User: The target is acetyl-CoA carboxylase from Lactobacillaceae, possibly a single domain of it: MNKDLDVIVSRISLLFKRISYTQYWIEVVNDKYDKSYNVFFCQQKKGSHLRSTPVHKIDEYKLEYLEEVITGFRKQSNLTIKYVGFTGEVWPNSQKKIQWEKNHLE
The starting binder is a nanobody: EVQLVESGGGLVQPGGSLRLSCAASGFTISDYYMSWVRQAPGKGLEWIGRISWDGTLKYNPSLQSLVTISRDNSKNTLYLQMNSLRAEDTATYYCARARYFHHIFDYWGQGTTVTVSS

A model of the two together, with the target as the first chain:
């Protein structure tokens, strides 16, 4: 059982409340200075400011480990996951490209 | 409305100490990276240090022995303790908020001015 995954799922379940006109998603941030992957629970009610709540810091700074955590998370949740700070990086096992940076818009 | 209001600046003698405050409203400071940044007259911005949402502290290595950052979550207030002040520490001091990347700030205060003079 993955300890980081358990914390993330538990904390999100405490924060996730069904509120009308509200979008929910997860953001995973590559913090190169602190050498960690930081997980945020994001919610935005229509007409309101974004609310970003940090839920966990993954100190195991290996992309293979992060891939394991994310794979486990997707088995338990359908929340959209956005990736920030992973430009040019590829998942070690699946060999798929990690998504674009947060501020990059089409 | 997000606001950051710095206070505690003023005139201080060389070798002295000063504590600056940054009162935040419209958001919870413990959900964000909070940084202190300064700008000496006619110079560029210099990052002093930060406290992360999980309480982790990081400092500019050149200033680390002179400064201490703390926060009081019950007052939603960030602090900068400065010791052994020198004339080169004369600057406007700002607090700044960052969400994802600790060096990309989305809100700043108006600043408080510290003058170190004999």
Where does it sit?

Expert: It lies across the target's strands and adjoining loops. All structures and binding outcomes here are computed predictions, not measurements. Numbering runs sequentially along each chain, without an antibody scheme.

In the binder's CDR1, Asp31 rests on target Pro54, and Tyr33 hydrogen-bonds to target Asp31 and Asn38. In CDR2, Arg50 and Asp54 form salt bridges with target Asp34 and Lys57 respectively, while Trp53 lies against the strands. In CDR3, Arg99, Tyr100, Phe101 and His102 all touch the target.

User: Characterise the effect of p.Trp53Ile on binding.

Expert: Unfavourable: predicted binding suffers. Binder Trp53 covers target Asn38, Pro54, His56 and Lys57, and with isoleucine the nanobody cannot be placed reliably. A small branched side chain probably cannot span the same surface. The starting design remains the current lead.

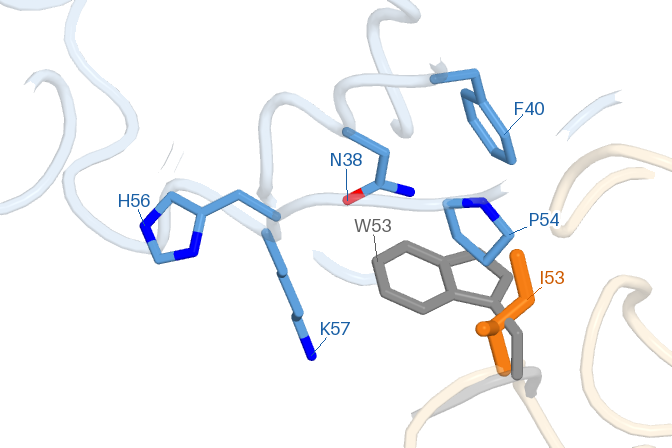
Binder p.Trp53Ile is overlaid on the earlier pose, with the old side chain gray, the new one orange, and target Asn38, Pro54, His56 and Lys57 blue. Here and below, any dashes link polar atoms that lie close in one sampled model; some don't hold up in repeat predictions, and the text doesn't count them.

User: Does p.Tyr33Thr cost us anything?

Expert: Yes, some predicted binding is lost. Binder Tyr33 hydrogen-bonds to target Asp31 and Asn38, whereas the variant has no dependable pose. Threonine also has a hydroxyl, but presumably holds it too near the backbone to reach.

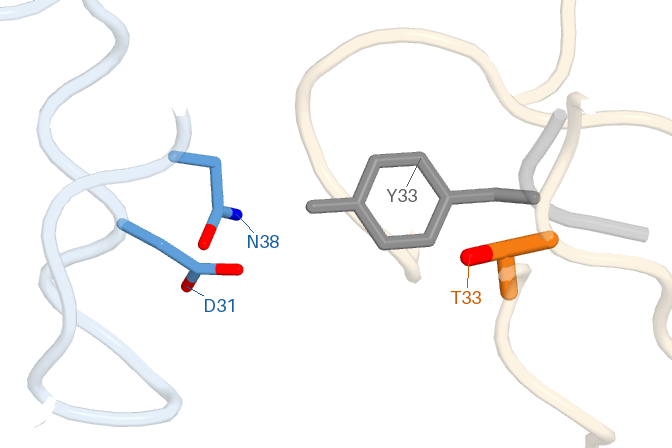
Binder p.Tyr33Thr is shown with target Asp31 and Asn38.

User: Is the interaction likely to be reinforced by p.Tyr33Thr + p.Arg99Asn + p.His102Arg?

Expert: No, it is predicted to be severely undermined. Besides repeating the threonine mutation, this replaces binder Arg99, which lies against target Leu50 and Ser52, and binder His102, which meets target Tyr33. The new placement is uncertain, and the loss cannot be apportioned.

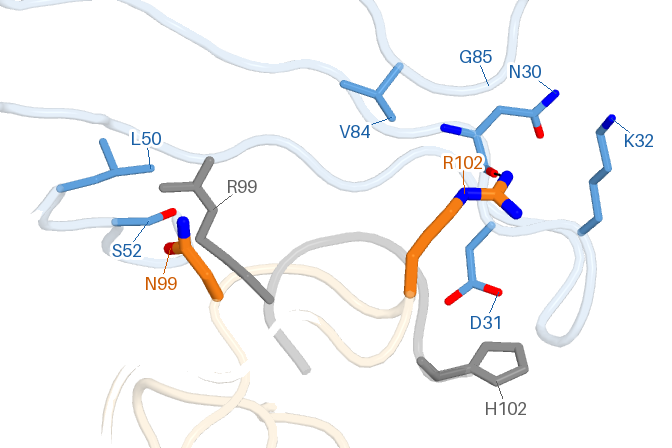
Binder p.Arg99Asn and p.His102Arg appear with target Asp31, Leu50, Ser52 and Val84.

User: Is the p.Arg50Lys + p.Asp54Ser variant a weaker or stronger partner?

Expert: Weaker, the prediction suggests, and its pose is unresolved. Both original residues form salt bridges, to target Asp34 and Lys57. Lysine keeps the charge with different geometry, while serine drops it; either could be responsible.

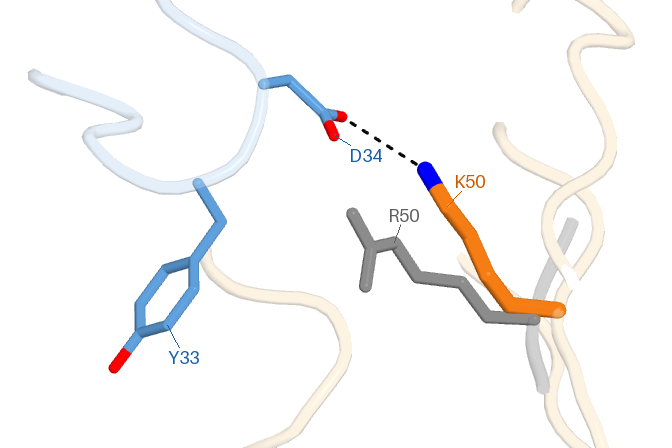
Binder p.Arg50Lys is shown with target Tyr33 and Asp34.

User: Good or bad for binding: p.Arg99Tyr?

Expert: Bad, as modelled. Binder Arg99 runs along target Leu50 and Ser52, and no trustworthy arrangement emerges with tyrosine. A rigid, neutral ring may fit less well than a flexible, positive chain near target Glu27.

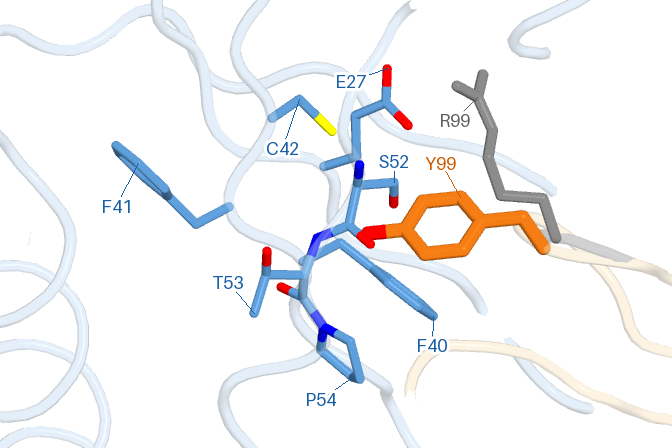
Binder p.Arg99Tyr is overlaid on the earlier pose with target Glu27, Phe40, Cys42 and Ser52.

User: Characterise the effect of p.Asp54Glu + p.Lys58Arg.

Expert: Neutral: predicted binding is about the same, so the starting design stays the current lead. Binder Glu54 preserves the salt bridge to target Lys57. Binder Arg58 pairs with target Asp34, where lysine has no steady contact, and binder Phe101 now touches target Asp31. The contacts alone do not explain why no gain follows.

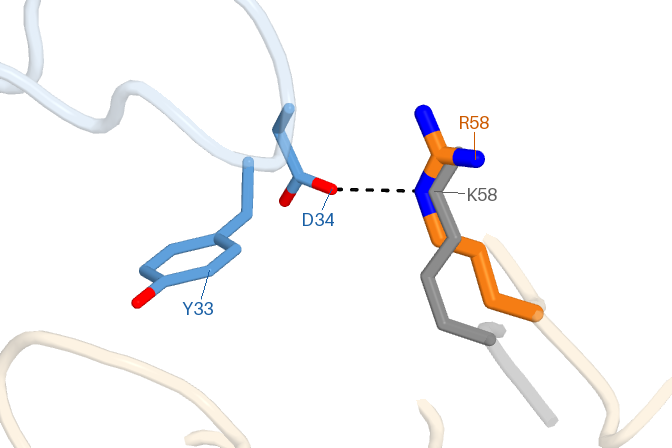
Binder p.Lys58Arg is shown with target Tyr33 and Asp34.

User: Does p.Tyr32Arg + p.Asp54Leu + p.Arg99Pro cost us anything?

Expert: Yes, much of the predicted binding goes, along with any clear pose. Binder Tyr32 only grazes target Leu50 and Ser52, where binder Arg99 rests. Leucine cannot form the salt bridge to target Lys57, and proline may distort CDR3, but their effects are not separated.

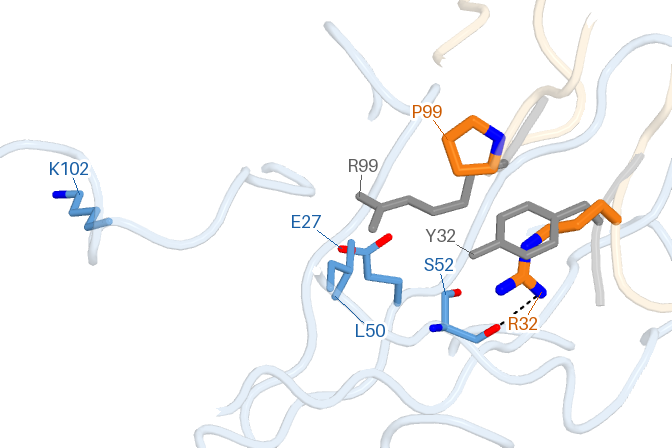
Binder p.Arg99Pro and p.Tyr32Arg appear with target Glu27, Leu50 and Ser52.

User: Is the interaction likely to be reinforced by p.Ser30Gly + p.Lys58Arg?

Expert: Yes, it is predicted to be reinforced, and this variant becomes the current lead. Binder position 30 has no lasting target contact either way, while Arg58 again adds a salt bridge to target Asp34. That is a plausible source of the gain, but Arg58 brings no net benefit alongside Glu54, so the accompanying mutation seems to matter.

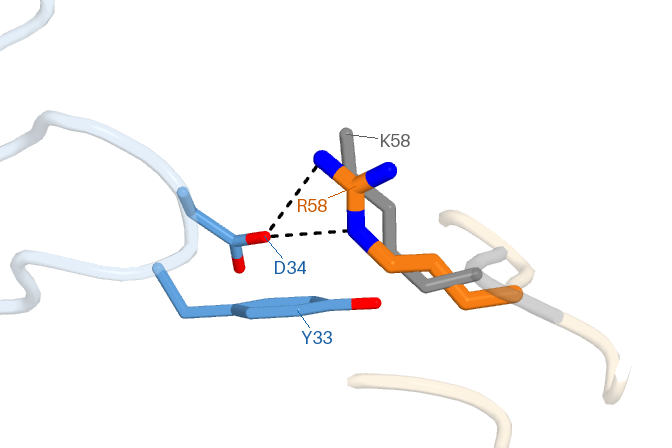
Binder p.Lys58Arg appears beside target Tyr33 and Asp34.

User: Is p.Asp54Lys + p.Arg99Lys + p.Tyr100Val a weaker or stronger partner?

Expert: Far weaker, by prediction, with no settled placement. In the current lead, binder Arg99 forms a salt bridge with target Glu27, while binder Tyr100 hydrogen-bonds to that acid and touches target Val29 and Val84. Valine cannot make that hydrogen bond, and binder Lys54 would face a like charge in target Lys57. All three mutations may contribute.

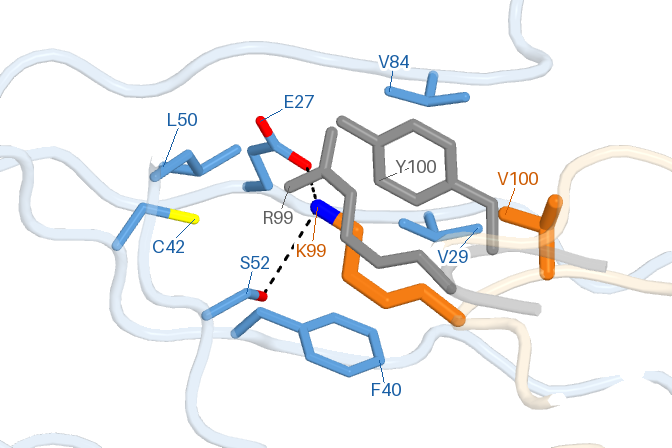
Binder p.Arg99Lys and p.Tyr100Val appear with target Glu27, Val29, Leu50, Ser52 and Val84.

User: Good or bad for binding: p.Asp54Gln?

Expert: Bad, according to the prediction, and the pose becomes uncertain. Glutamine is polar but cannot replace the salt bridge to target Lys57. Since similarly sized glutamate keeps that bridge, negative charge seems to be what matters.

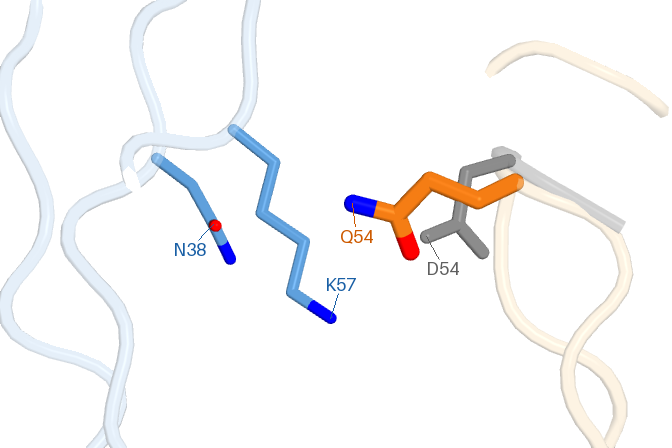
Binder p.Asp54Gln is shown with target Asn38 and Lys57.

User: Characterise the effect of p.Tyr100His.

Expert: Favourable: predicted binding improves greatly, and His100 joins the current lead. Histidine keeps the hydrogen bond to target Glu27 and the contacts with target Val29 and Val84, but no longer presses against Glu27. The smaller ring may satisfy the acid without crowding it, though such similar contacts do not fully explain so large a gain.

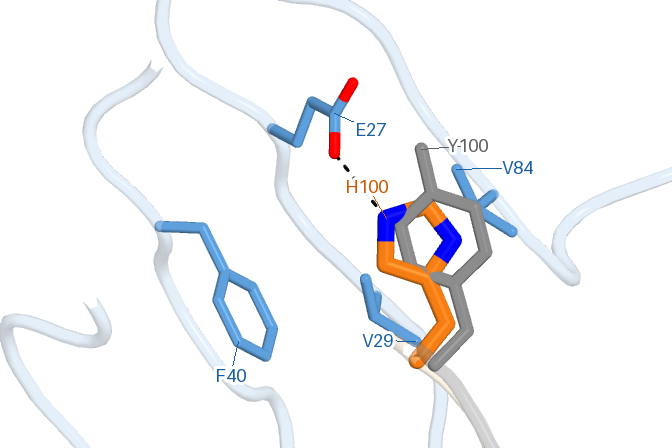
Binder p.Tyr100His is shown with target Glu27, Val29, Phe40 and Val84.

User: Does p.Asp31Phe + p.His100Tyr cost us anything?

Expert: Yes, predicted binding falls sharply. Binder Phe31 keeps the contact with target Pro54 and adds target Thr53, while binder Tyr100 again presses on target Glu27. Undoing the histidine gain probably explains much of the drop, leaving phenylalanine's own effect unknown.

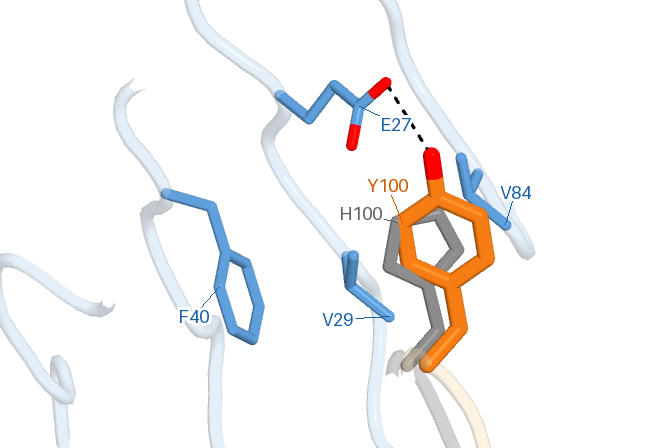
Binder p.His100Tyr is shown with target Glu27, Val29, Phe40 and Val84.

User: Is the interaction likely to be reinforced by p.Gly30Ser + p.Phe101Met + p.His103Tyr?

Expert: Yes, reinforcement is expected, and all three mutations enter the current lead. Restored binder Ser30 still makes no steady contact. Binder Met101 touches target Val84 but gives up target Val29, and binder Tyr103 meets target Tyr33, where histidine has no stable partner. Target Asp31 now hydrogen-bonds to binder His102 instead of binder Tyr33. CDR3 may be seated better, although this variant cannot credit any one mutation.

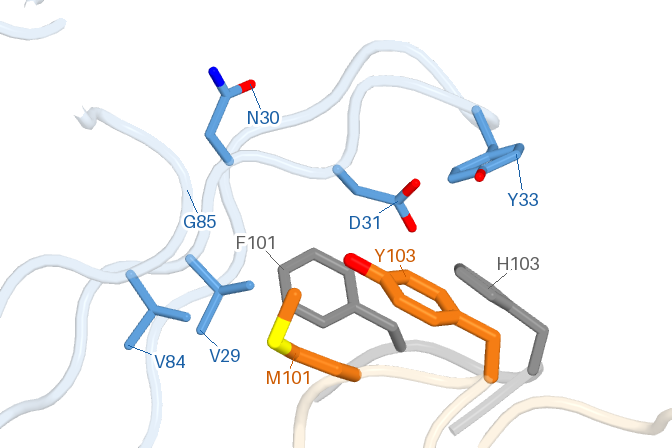
Binder p.Phe101Met and p.His103Tyr appear with target Val29, Asp31, Tyr33 and Val84.

User: Is the p.Tyr103Phe variant a weaker or stronger partner?

Expert: Weaker, it appears from the prediction. Binder position 103 loses its hold on target Tyr33. New contacts, from binder Arg58 to that tyrosine and binder His102 to target Asp31, do not compensate. Only a hydroxyl is removed, so it may help position the ring.

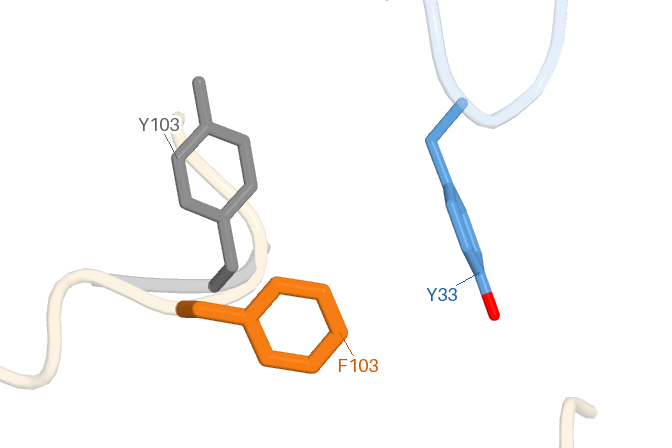
Binder p.Tyr103Phe is shown with target Tyr33.

User: Good or bad for binding: p.Met101Phe?

Expert: Bad for computed binding, so Met101 stays. Phenylalanine regains target Val29, binder Tyr33 recovers its hydrogen bond to target Asp31, and binder Arg58 touches target Tyr33. However, binder His102 loses its bond to target Asp31, binder Tyr103 leaves target Tyr33, and binder Trp53 leaves target Phe40. Flexible methionine seems to let other residues settle better, despite touching less itself.

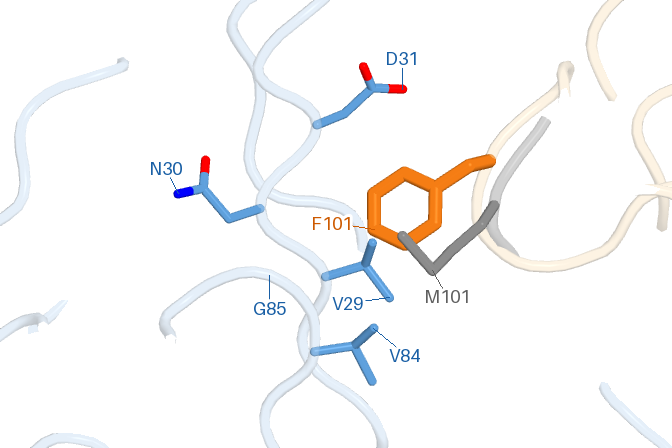
Binder p.Met101Phe is shown with target Val29, Asp31 and Val84.

User: Characterise the effect of p.Asp31Lys + p.Trp53Ser.

Expert: Very unfavourable: predicted binding suffers heavily, and no reliable pose remains. In the current lead, binder Asp31 touches target Pro54, and binder Trp53 spans target Asn38, Phe40, Pro54 and Lys57. Losing the broad ring is a likely cause, as with isoleucine, but the charge reversal may contribute.

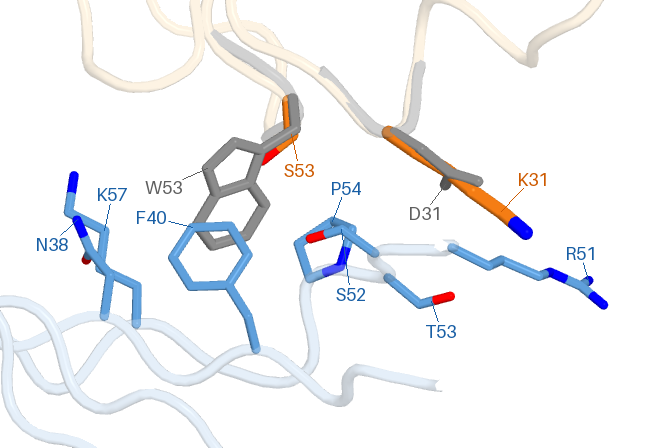
Binder p.Trp53Ser and p.Asp31Lys are overlaid on the earlier pose with target Asn38, Phe40, Pro54 and Lys57.

User: Does p.Asp54Val + p.His100Leu + p.Met101Trp cost us anything?

Expert: Yes, a large loss is predicted, and the placement is unclear. Valine and leucine cannot supply the polar bonds to target Lys57 and Glu27, and tryptophan may be too bulky beside target Val84. Their individual shares are unknown, and the current lead stands.

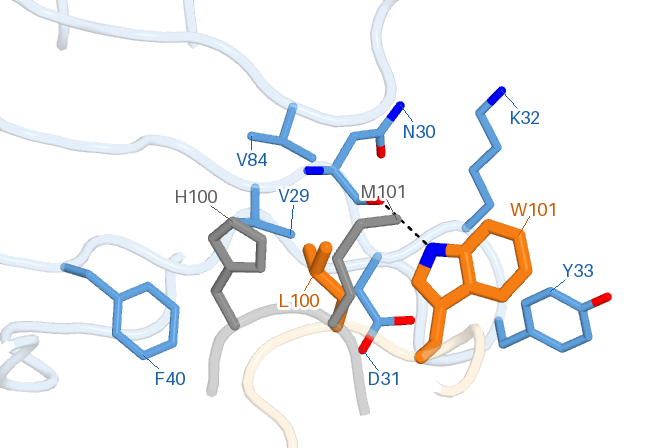
Binder p.His100Leu and p.Met101Trp appear with target Val29, Asp31, Phe40 and Val84.

User: Which design comes out best overall?

Expert: The one carrying p.Lys58Arg + p.Tyr100His + p.Phe101Met + p.His103Tyr. Its interface is modelled with confidence, and it is predicted to bind far better than the start.

Its sequence is: EVQLVESGGGLVQPGGSLRLSCAASGFTISDYYMSWVRQAPGKGLEWIGRISWDGTLRYNPSLQSLVTISRDNSKNTLYLQMNSLRAEDTATYYCARARHMHYIFDYWGQGTTVTVSS

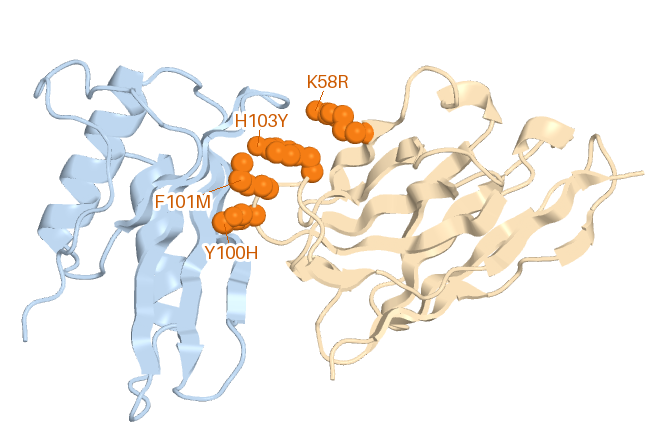
The final complex shows the target in pale blue and the binder in pale orange, with side chains that differ from the start as orange spheres.

User: What does this target want from a binder?

Expert: The predictions favour matched charges around well-fitted rings. In CDR2, that means broad Trp53 over target Asn38, Phe40 and Pro54, an acid at binder position 54 for target Lys57, and binder Arg50 and Arg58 facing target Asp34, though neither arginine is tested alone. In CDR1, they favour the reach of Tyr33 towards target Asn38.

In CDR3, they favour Arg99 and compact His100 at target Glu27, with histidine giving the standout gain. Flexible Met101 suits target Val84, and Tyr103 suits target Tyr33. Binder His102 bonds to target Asp31, although its contribution is not isolated.

They disfavour shrinking binder Tyr33 or Trp53, removing the charge at binder positions 54 or 99, and placing tyrosine at 100 or phenylalanine at 101 or 103. Extra bulk or additional contacts do not by themselves improve predicted binding.